The target was a UPF0033 domain-containing protein from Sphingomonadaceae.

Target sequence: MVSGVVRIDARGMRCPWPAVRLAKALRGGATSVTVIADDPQAPTELASVATAANAKMEIVLDEVYPTFVVTLR

Starting minibinder sequence: DEMIEGFEERAKSNSREGLVGAVVLVVIAIEEGDDELLERAKRLAEEFLRRNKDEELKRRAREAIEELFKEAQ

Predicted complex (target, then binder):
Amino acid sequence: MVSGVVRIDARGMRCPWPAVRLAKALRGGATSVTVIADDPQAPTELASVATAANAKMEIVLDEVYPTFVVTLR
Amino acid sequence: DEMIEGFEERAKSNSREGLVGAVVLVVIAIEEGDDELLERAKRLAEEFLRRNKDEELKRRAREAIEELFKEAQ
Repeated sequence: MVSGVVRIDARGMRCPWPAVRLAKALRGGATSVTVIADDPQAPTELASVATAANAKMEIVLDEVYPTFVVTLR
Repeated sequence: DEMIEGFEERAKSNSREGLVGAVVLVVIAIEEGDDELLERAKRLAEEFLRRNKDEELKRRAREAIEELFKEAQ
């Protein structure tokens, strides 16, 4: 099974659940994951997952909700 | 397995990164049925709880771990 692009709506989730969802998606084969999260700690937690998975994280500035794109190299 | 190694390294942190690493490893181990990884992940989580001084992080870690094992009970 291959899942290339995944979107995760993690609004309303608190630490560590947004990061867990991101990690599960990357482990499952996703190469690009878009996460919407509003927990103040999400940027730190998602960046930690991205680093552990050797992935790049970008913050999307033009979105209404805080949005993070994590891409495997 | 580079991804697992990355999360194991993060789990040794005394910060929110350690919380995330430990919980992610437990999730992966449960989903993949990897008993050896699960024992390592449990050890890392126990060490995080023992050495971390931040009571809010410890509470979050315990809650997450309890939630993960609720299905097994």

All structures and binding changes described here were predicted by computer, and none was measured.

## Variant 1

Together, the binder replacements Asp1Ala, Glu31Asn and Leu68Gln were predicted to be severely damaging. Asp1 and Glu31 had formed salt bridges with the target's Arg27 and Lys24, while Leu68 had rested against its Trp17. The variant could not be placed reliably on the target, perhaps because two charge pairs and a hydrophobic contact were removed at once.

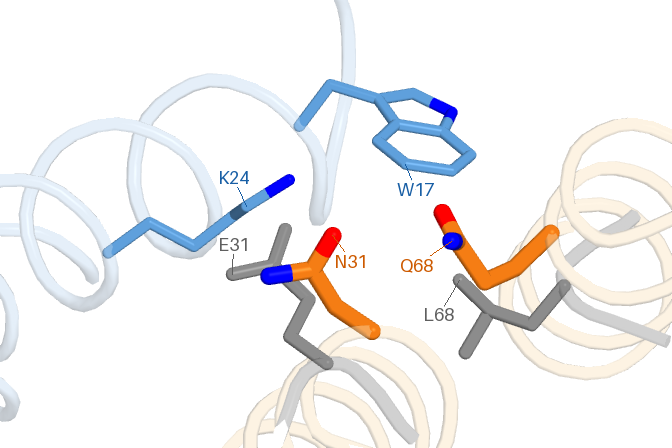
Glu31Asn and Leu68Gln near target Trp17 and Lys24, with old side chains gray, new ones orange and target residues blue. In every panel, a dashed line is a polar contact in that particular model; a bond that most other predictions lack is treated as absent in the text.

## Variant 2

With Met3Trp and Glu17His, predicted binding was reduced. Trp3 met the same target residues as methionine (Leu26, Arg27 and Ala53), and His17 added a hydrogen bond to target Ser48. These contacts did not explain the decline, and the starting sequence remained the working design.

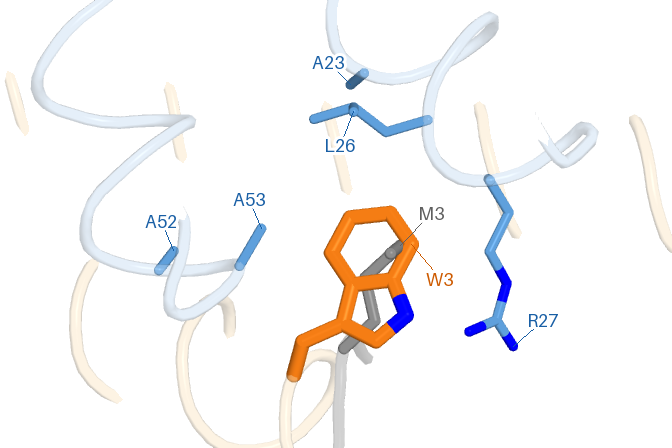
Met3Trp beside target Leu26, Arg27 and Ala53.

## Variant 3

Glu17Pro with Leu19Met was predicted to be advantageous. Pro17 kept the contact with target Ser48, while Met19 lay against target Pro16 instead of Cys15. Proline may have steadied the beginning of the binder's second helix, although its effect was not isolated. Both replacements entered the working design.

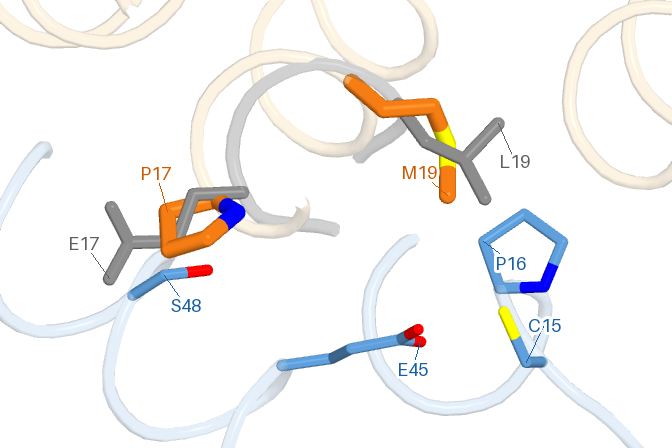
Leu19Met and Glu17Pro near target Cys15, Pro16 and Ser48.

## Variant 4

The variant carrying Glu31Arg and Glu32Leu was expected to be a much weaker binder. The glutamates had paired with target Lys24 and Arg27, and without them no dependable binding arrangement emerged. Arginine would probably be repelled by this positive patch, and leucine could not balance its charge.

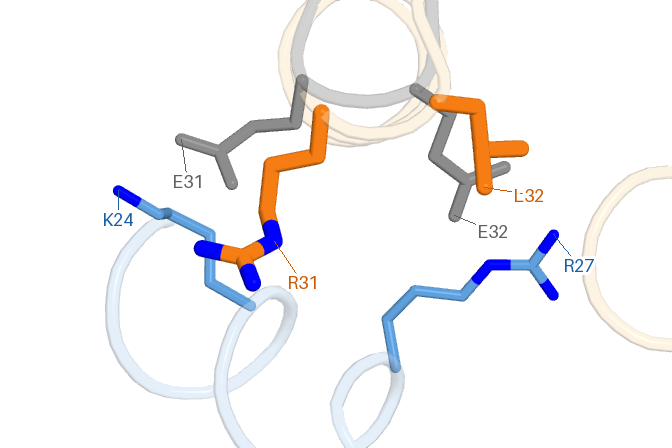
Glu31Arg and Glu32Leu near target Lys24 and Arg27, with the variant overlaid on the earlier design's pose.

## Variant 5

Met3Ile, Arg16Asn and Arg60Leu were predicted to diminish binding sharply. Arg16 had made a hydrogen bond to target Gln41 and a salt bridge to Glu45, but the shorter asparagine only grazed them. Ile3 retained just target Ala53, and Leu60 lacked arginine's hydrogen bond to the backbone of target Cys15. Any of these losses could have contributed.

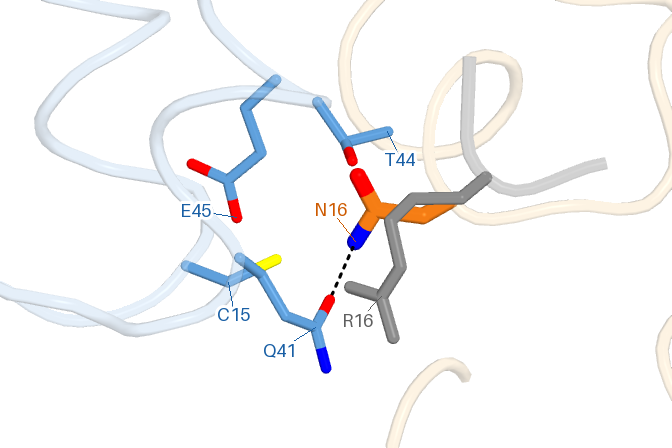
Arg16Asn facing target Gln41 and Glu45.

## Variant 6

Combining Glu32Lys and Ala64Arg was predicted to be very harmful, and left the binder's placement uncertain. Lysine put a positive charge where glutamate had paired with target Arg27. Arginine may also have been too bulky where the small Ala64 had nestled against target Pro16 and Trp17.

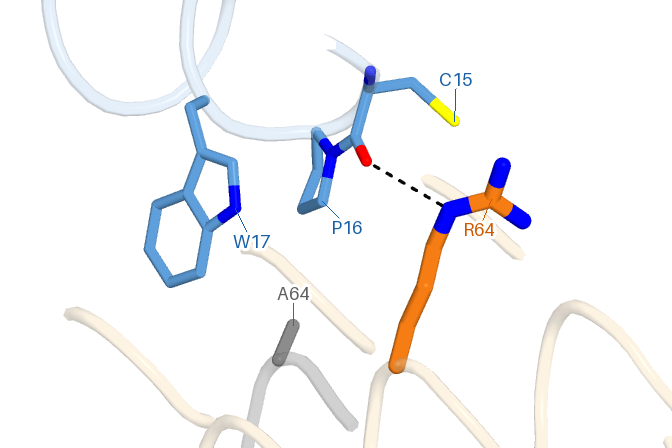
Ala64Arg beside target Pro16 and Trp17.

## Variant 7

Arg10Met and Val27Asp were predicted to boost binding. Arg10 had only skimmed the target, whereas Met10 settled against its Ser48, Val49 and Ala52, a largely nonpolar surface plausibly better suited to methionine. Asp27 kept valine's contact with target Val20 and formed a salt bridge with Lys24. Both were carried forward.

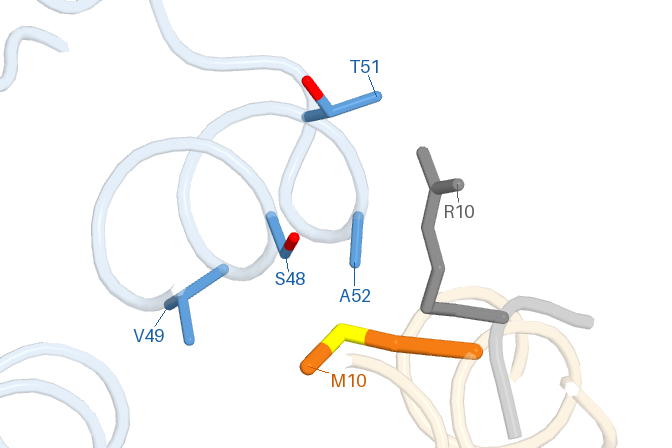
Arg10Met beside target Ser48, Val49 and Ala52.

## Variant 8

Predicted binding was greatly reduced by Arg16Lys with Val23Tyr. Despite its positive charge, Lys16 held no lasting contact with the target, suggesting that arginine's reach and branched hydrogen-bonding group mattered at target Gln41 and Glu45. Tyr23 still touched target Pro16 but lost target Val20, and may have shared responsibility.

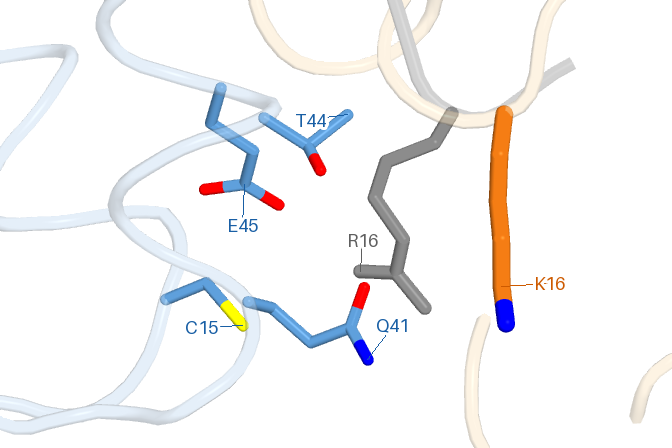
Arg16Lys facing target Gln41 and Glu45.

## Variant 9

Asp27Ala, Asn52Ser and Glu67Met gave a variant expected to be a stronger binder. Ala27 gave up the salt bridge to target Lys24, so that pairing was evidently dispensable. Binder position 52 had no persistent target contact before or after. Met67, like glutamate, lay against target Trp17, and may have offered its ring a better nonpolar partner. All three joined the working design.

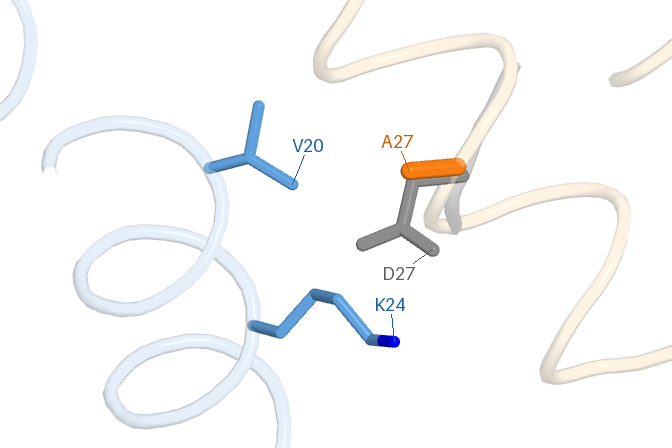
Asp27Ala near target Val20 and Lys24.

## Variant 10

Gly6Phe with Val20His was predicted to be highly damaging. Phe6 reached target Thr51 and Ala52, which glycine had scarcely approached, and His20 kept valine's contact with target Glu45. However, the binder's Phe7 lost target Ala23 and Ala53, and Met10 lost target Val49. The added bulk may have disturbed this neighboring packing.

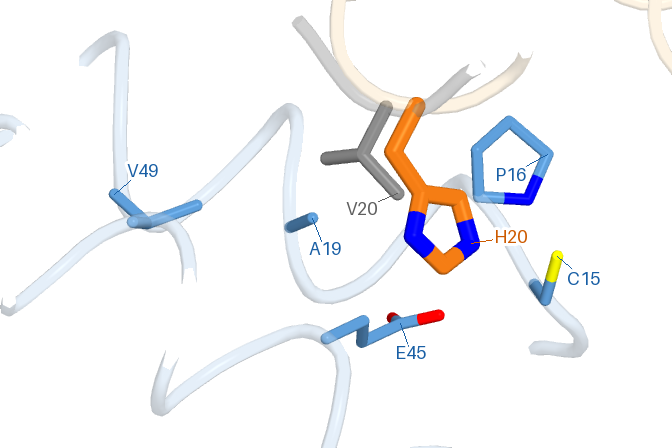
Val20His near target Ala19, Glu45 and Val49.

## Variant 11

Met10Phe and Val23Tyr were predicted to diminish binding greatly. Phe10 traded target Val49 for Thr51. Tyr23 spread beyond target Pro16 to Cys15, Ala19 and Val20, and hydrogen-bonded to Glu45. Meanwhile, the binder's Phe7 lost target Ala23 and Ala53, and Arg16 no longer lay against target Gln41. The rings seemed to gain contacts at their neighbors' expense.

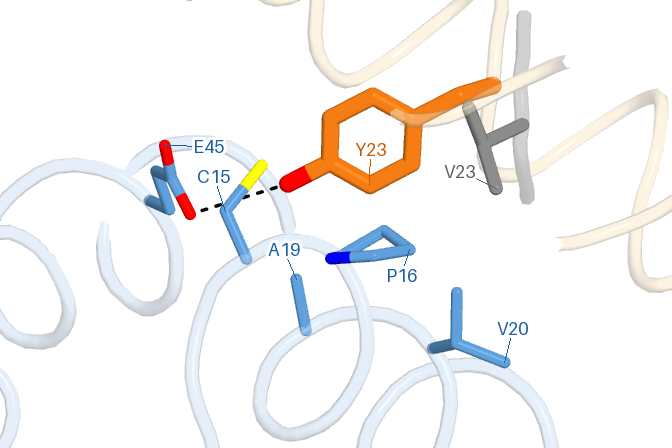
Val23Tyr among target Cys15, Pro16, Ala19, Val20 and Glu45.

## Variant 12

Ala64Gly with Met67Ile was predicted to be tolerated, with binding essentially unchanged. Gly64 lost target Pro16 and only brushed Trp17, but Ile67 maintained a hydrophobic contact with that tryptophan. The binder's Val23 also gained target Trp17 and Val20, possibly compensating. Neither replacement was retained.

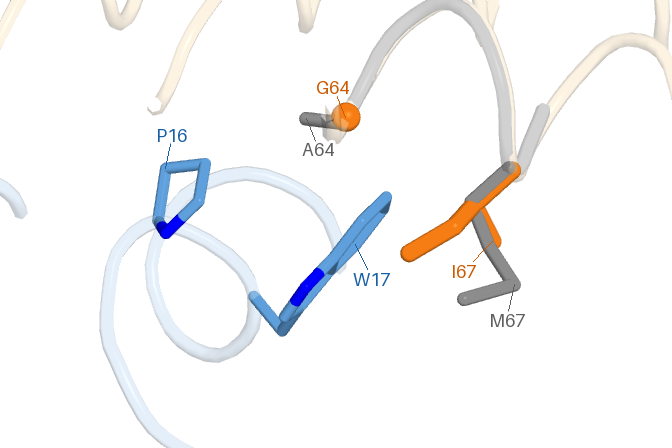
Ala64Gly and Met67Ile beside target Pro16 and Trp17.

## Variant 13

Ile4Glu, Ala64Ile and Leu68Met together were predicted to be very harmful. Glu4 exchanged packing against target Arg27 for a salt bridge, while Ile64 and Met68 kept their predecessors' partners. Nearby, the binder's Glu63 lost its salt bridge to target Arg14, Met19 lost target Pro16, and Arg60 lost target Cys15. The larger residue at position 64 may have pushed the surfaces apart.

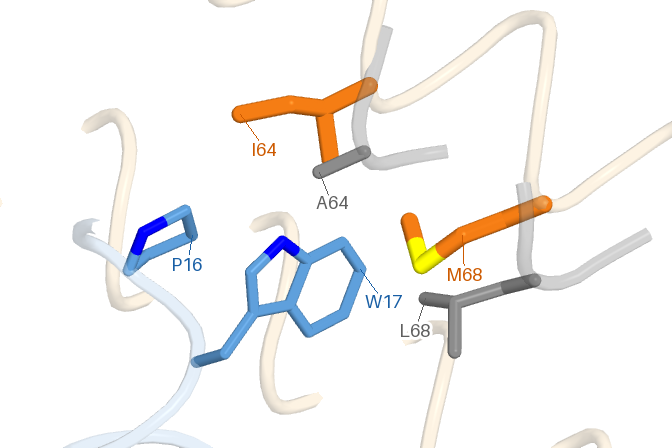
Ala64Ile and Leu68Met beside target Pro16 and Trp17.

## Variant 14

With Pro17Ala and Leu68Arg, the variant was expected to be a weaker binder. Alanine, like proline, had little contact with target Ser48. Arg68 abandoned leucine's packing against target Trp17 and brought a positive charge near target Lys24, a likely source of the decline.

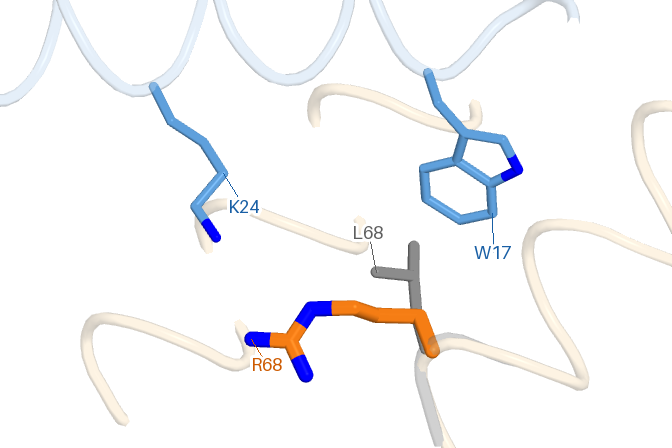
Leu68Arg near target Trp17 and Lys24.

## Variant 15

Met10Gly and Val20Glu were predicted to be severely damaging. Glycine left no side chain to cover target Ser48, Val49 and Ala52. Glu20 placed a negative charge beside target Glu45, which lost its salt bridge with the binder's Arg16. Lost packing and repulsion probably both contributed.

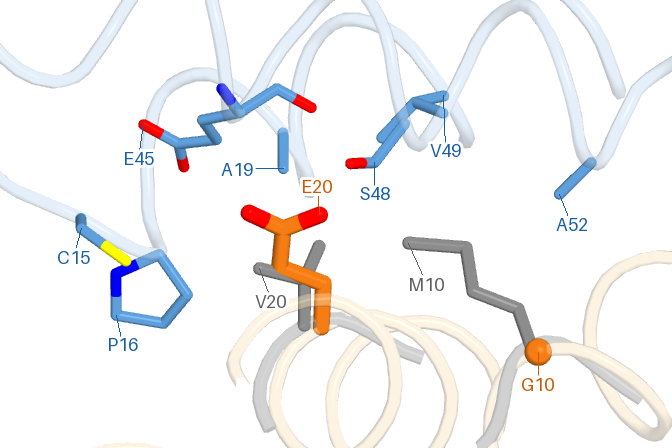
Val20Glu and Met10Gly near target Glu45, Ser48, Val49 and Ala52.

## Variant 16

For Met3Ile with Arg16Tyr, predicted binding was sharply reduced. Ile3 kept only target Leu26 among methionine's partners. Tyr16 touched target Cys15 and hydrogen-bonded to Glu45, but supplied neither the salt bridge nor the bond to Gln41. Like asparagine and lysine, it did not reproduce arginine's interactions.

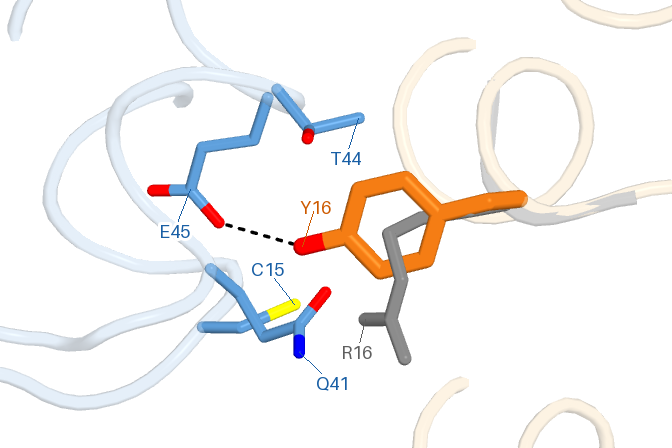
Arg16Tyr near target Cys15, Gln41 and Glu45.

## Variant 17

Glu32Met with Ala64Phe was predicted to diminish binding greatly. Met32 still lay against target Arg27 but could not form a salt bridge. Phe64 touched target Pro16 and Trp17, as alanine had, yet the salt bridges from binder Glu31 to target Lys24 and from binder Glu63 to target Arg14 disappeared. Crowding at position 64 was again plausible.

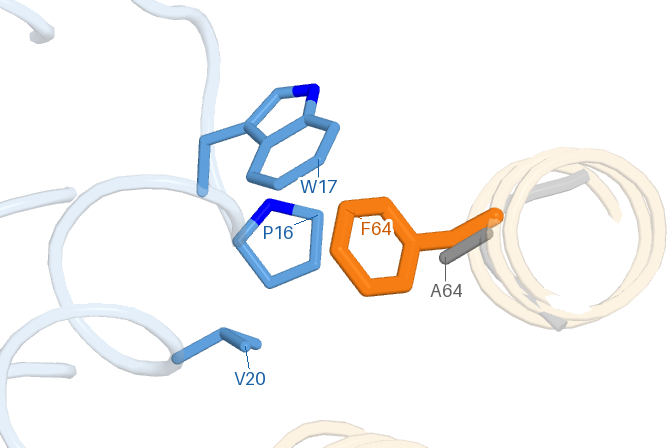
Ala64Phe beside target Pro16, Trp17 and Val20.

## The resulting design

Variant 9 was the best overall, differing from the start by Arg10Met, Glu17Pro, Leu19Met, Val27Ala, Asn52Ser and Glu67Met. It was expected to be a much stronger binder than the starting design, and its interface was modelled with confidence.

Final sequence: DEMIEGFEEMAKSNSRPGMVGAVVLVAIAIEEGDDELLERAKRLAEEFLRRSKDEELKRRAREAIEMLFKEAQ

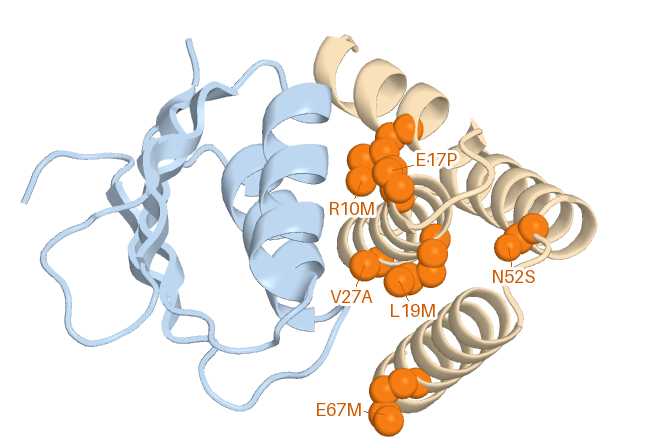
The final complex, with the target pale blue, the binder pale orange and side chains that differ from the start as orange spheres.

## What the target favored

The predictions favored nonpolar packing bordered by complementary charges, although the replacements always came in groups, leaving individual contributions inferred. The binder's Met3, Phe7 and Met10 covered the target surface formed by Ala23, Leu26, Val49, Ala52 and Ala53. Hydrophobic side chains at binder positions 67 and 68 suited target Trp17, while Met19 and Val23 met target Pro16.

Among charged residues, the predictions favored binder Arg16 against target Gln41 and Glu45, and glutamates at binder positions 31 and 32 against target Lys24 and Arg27. Binder Asp1 and Glu63 added salt bridges to target Arg27 and Arg14, whereas position 27 needed no charge.

Compact side chains were preferred at binder positions 20, 23 and 64. The features to avoid were extra bulk at those sites, negative charge facing target Glu45, and positive charge facing target Lys24 or Arg27. New contacts offered no predicted advantage when they came at the cost of established ones nearby.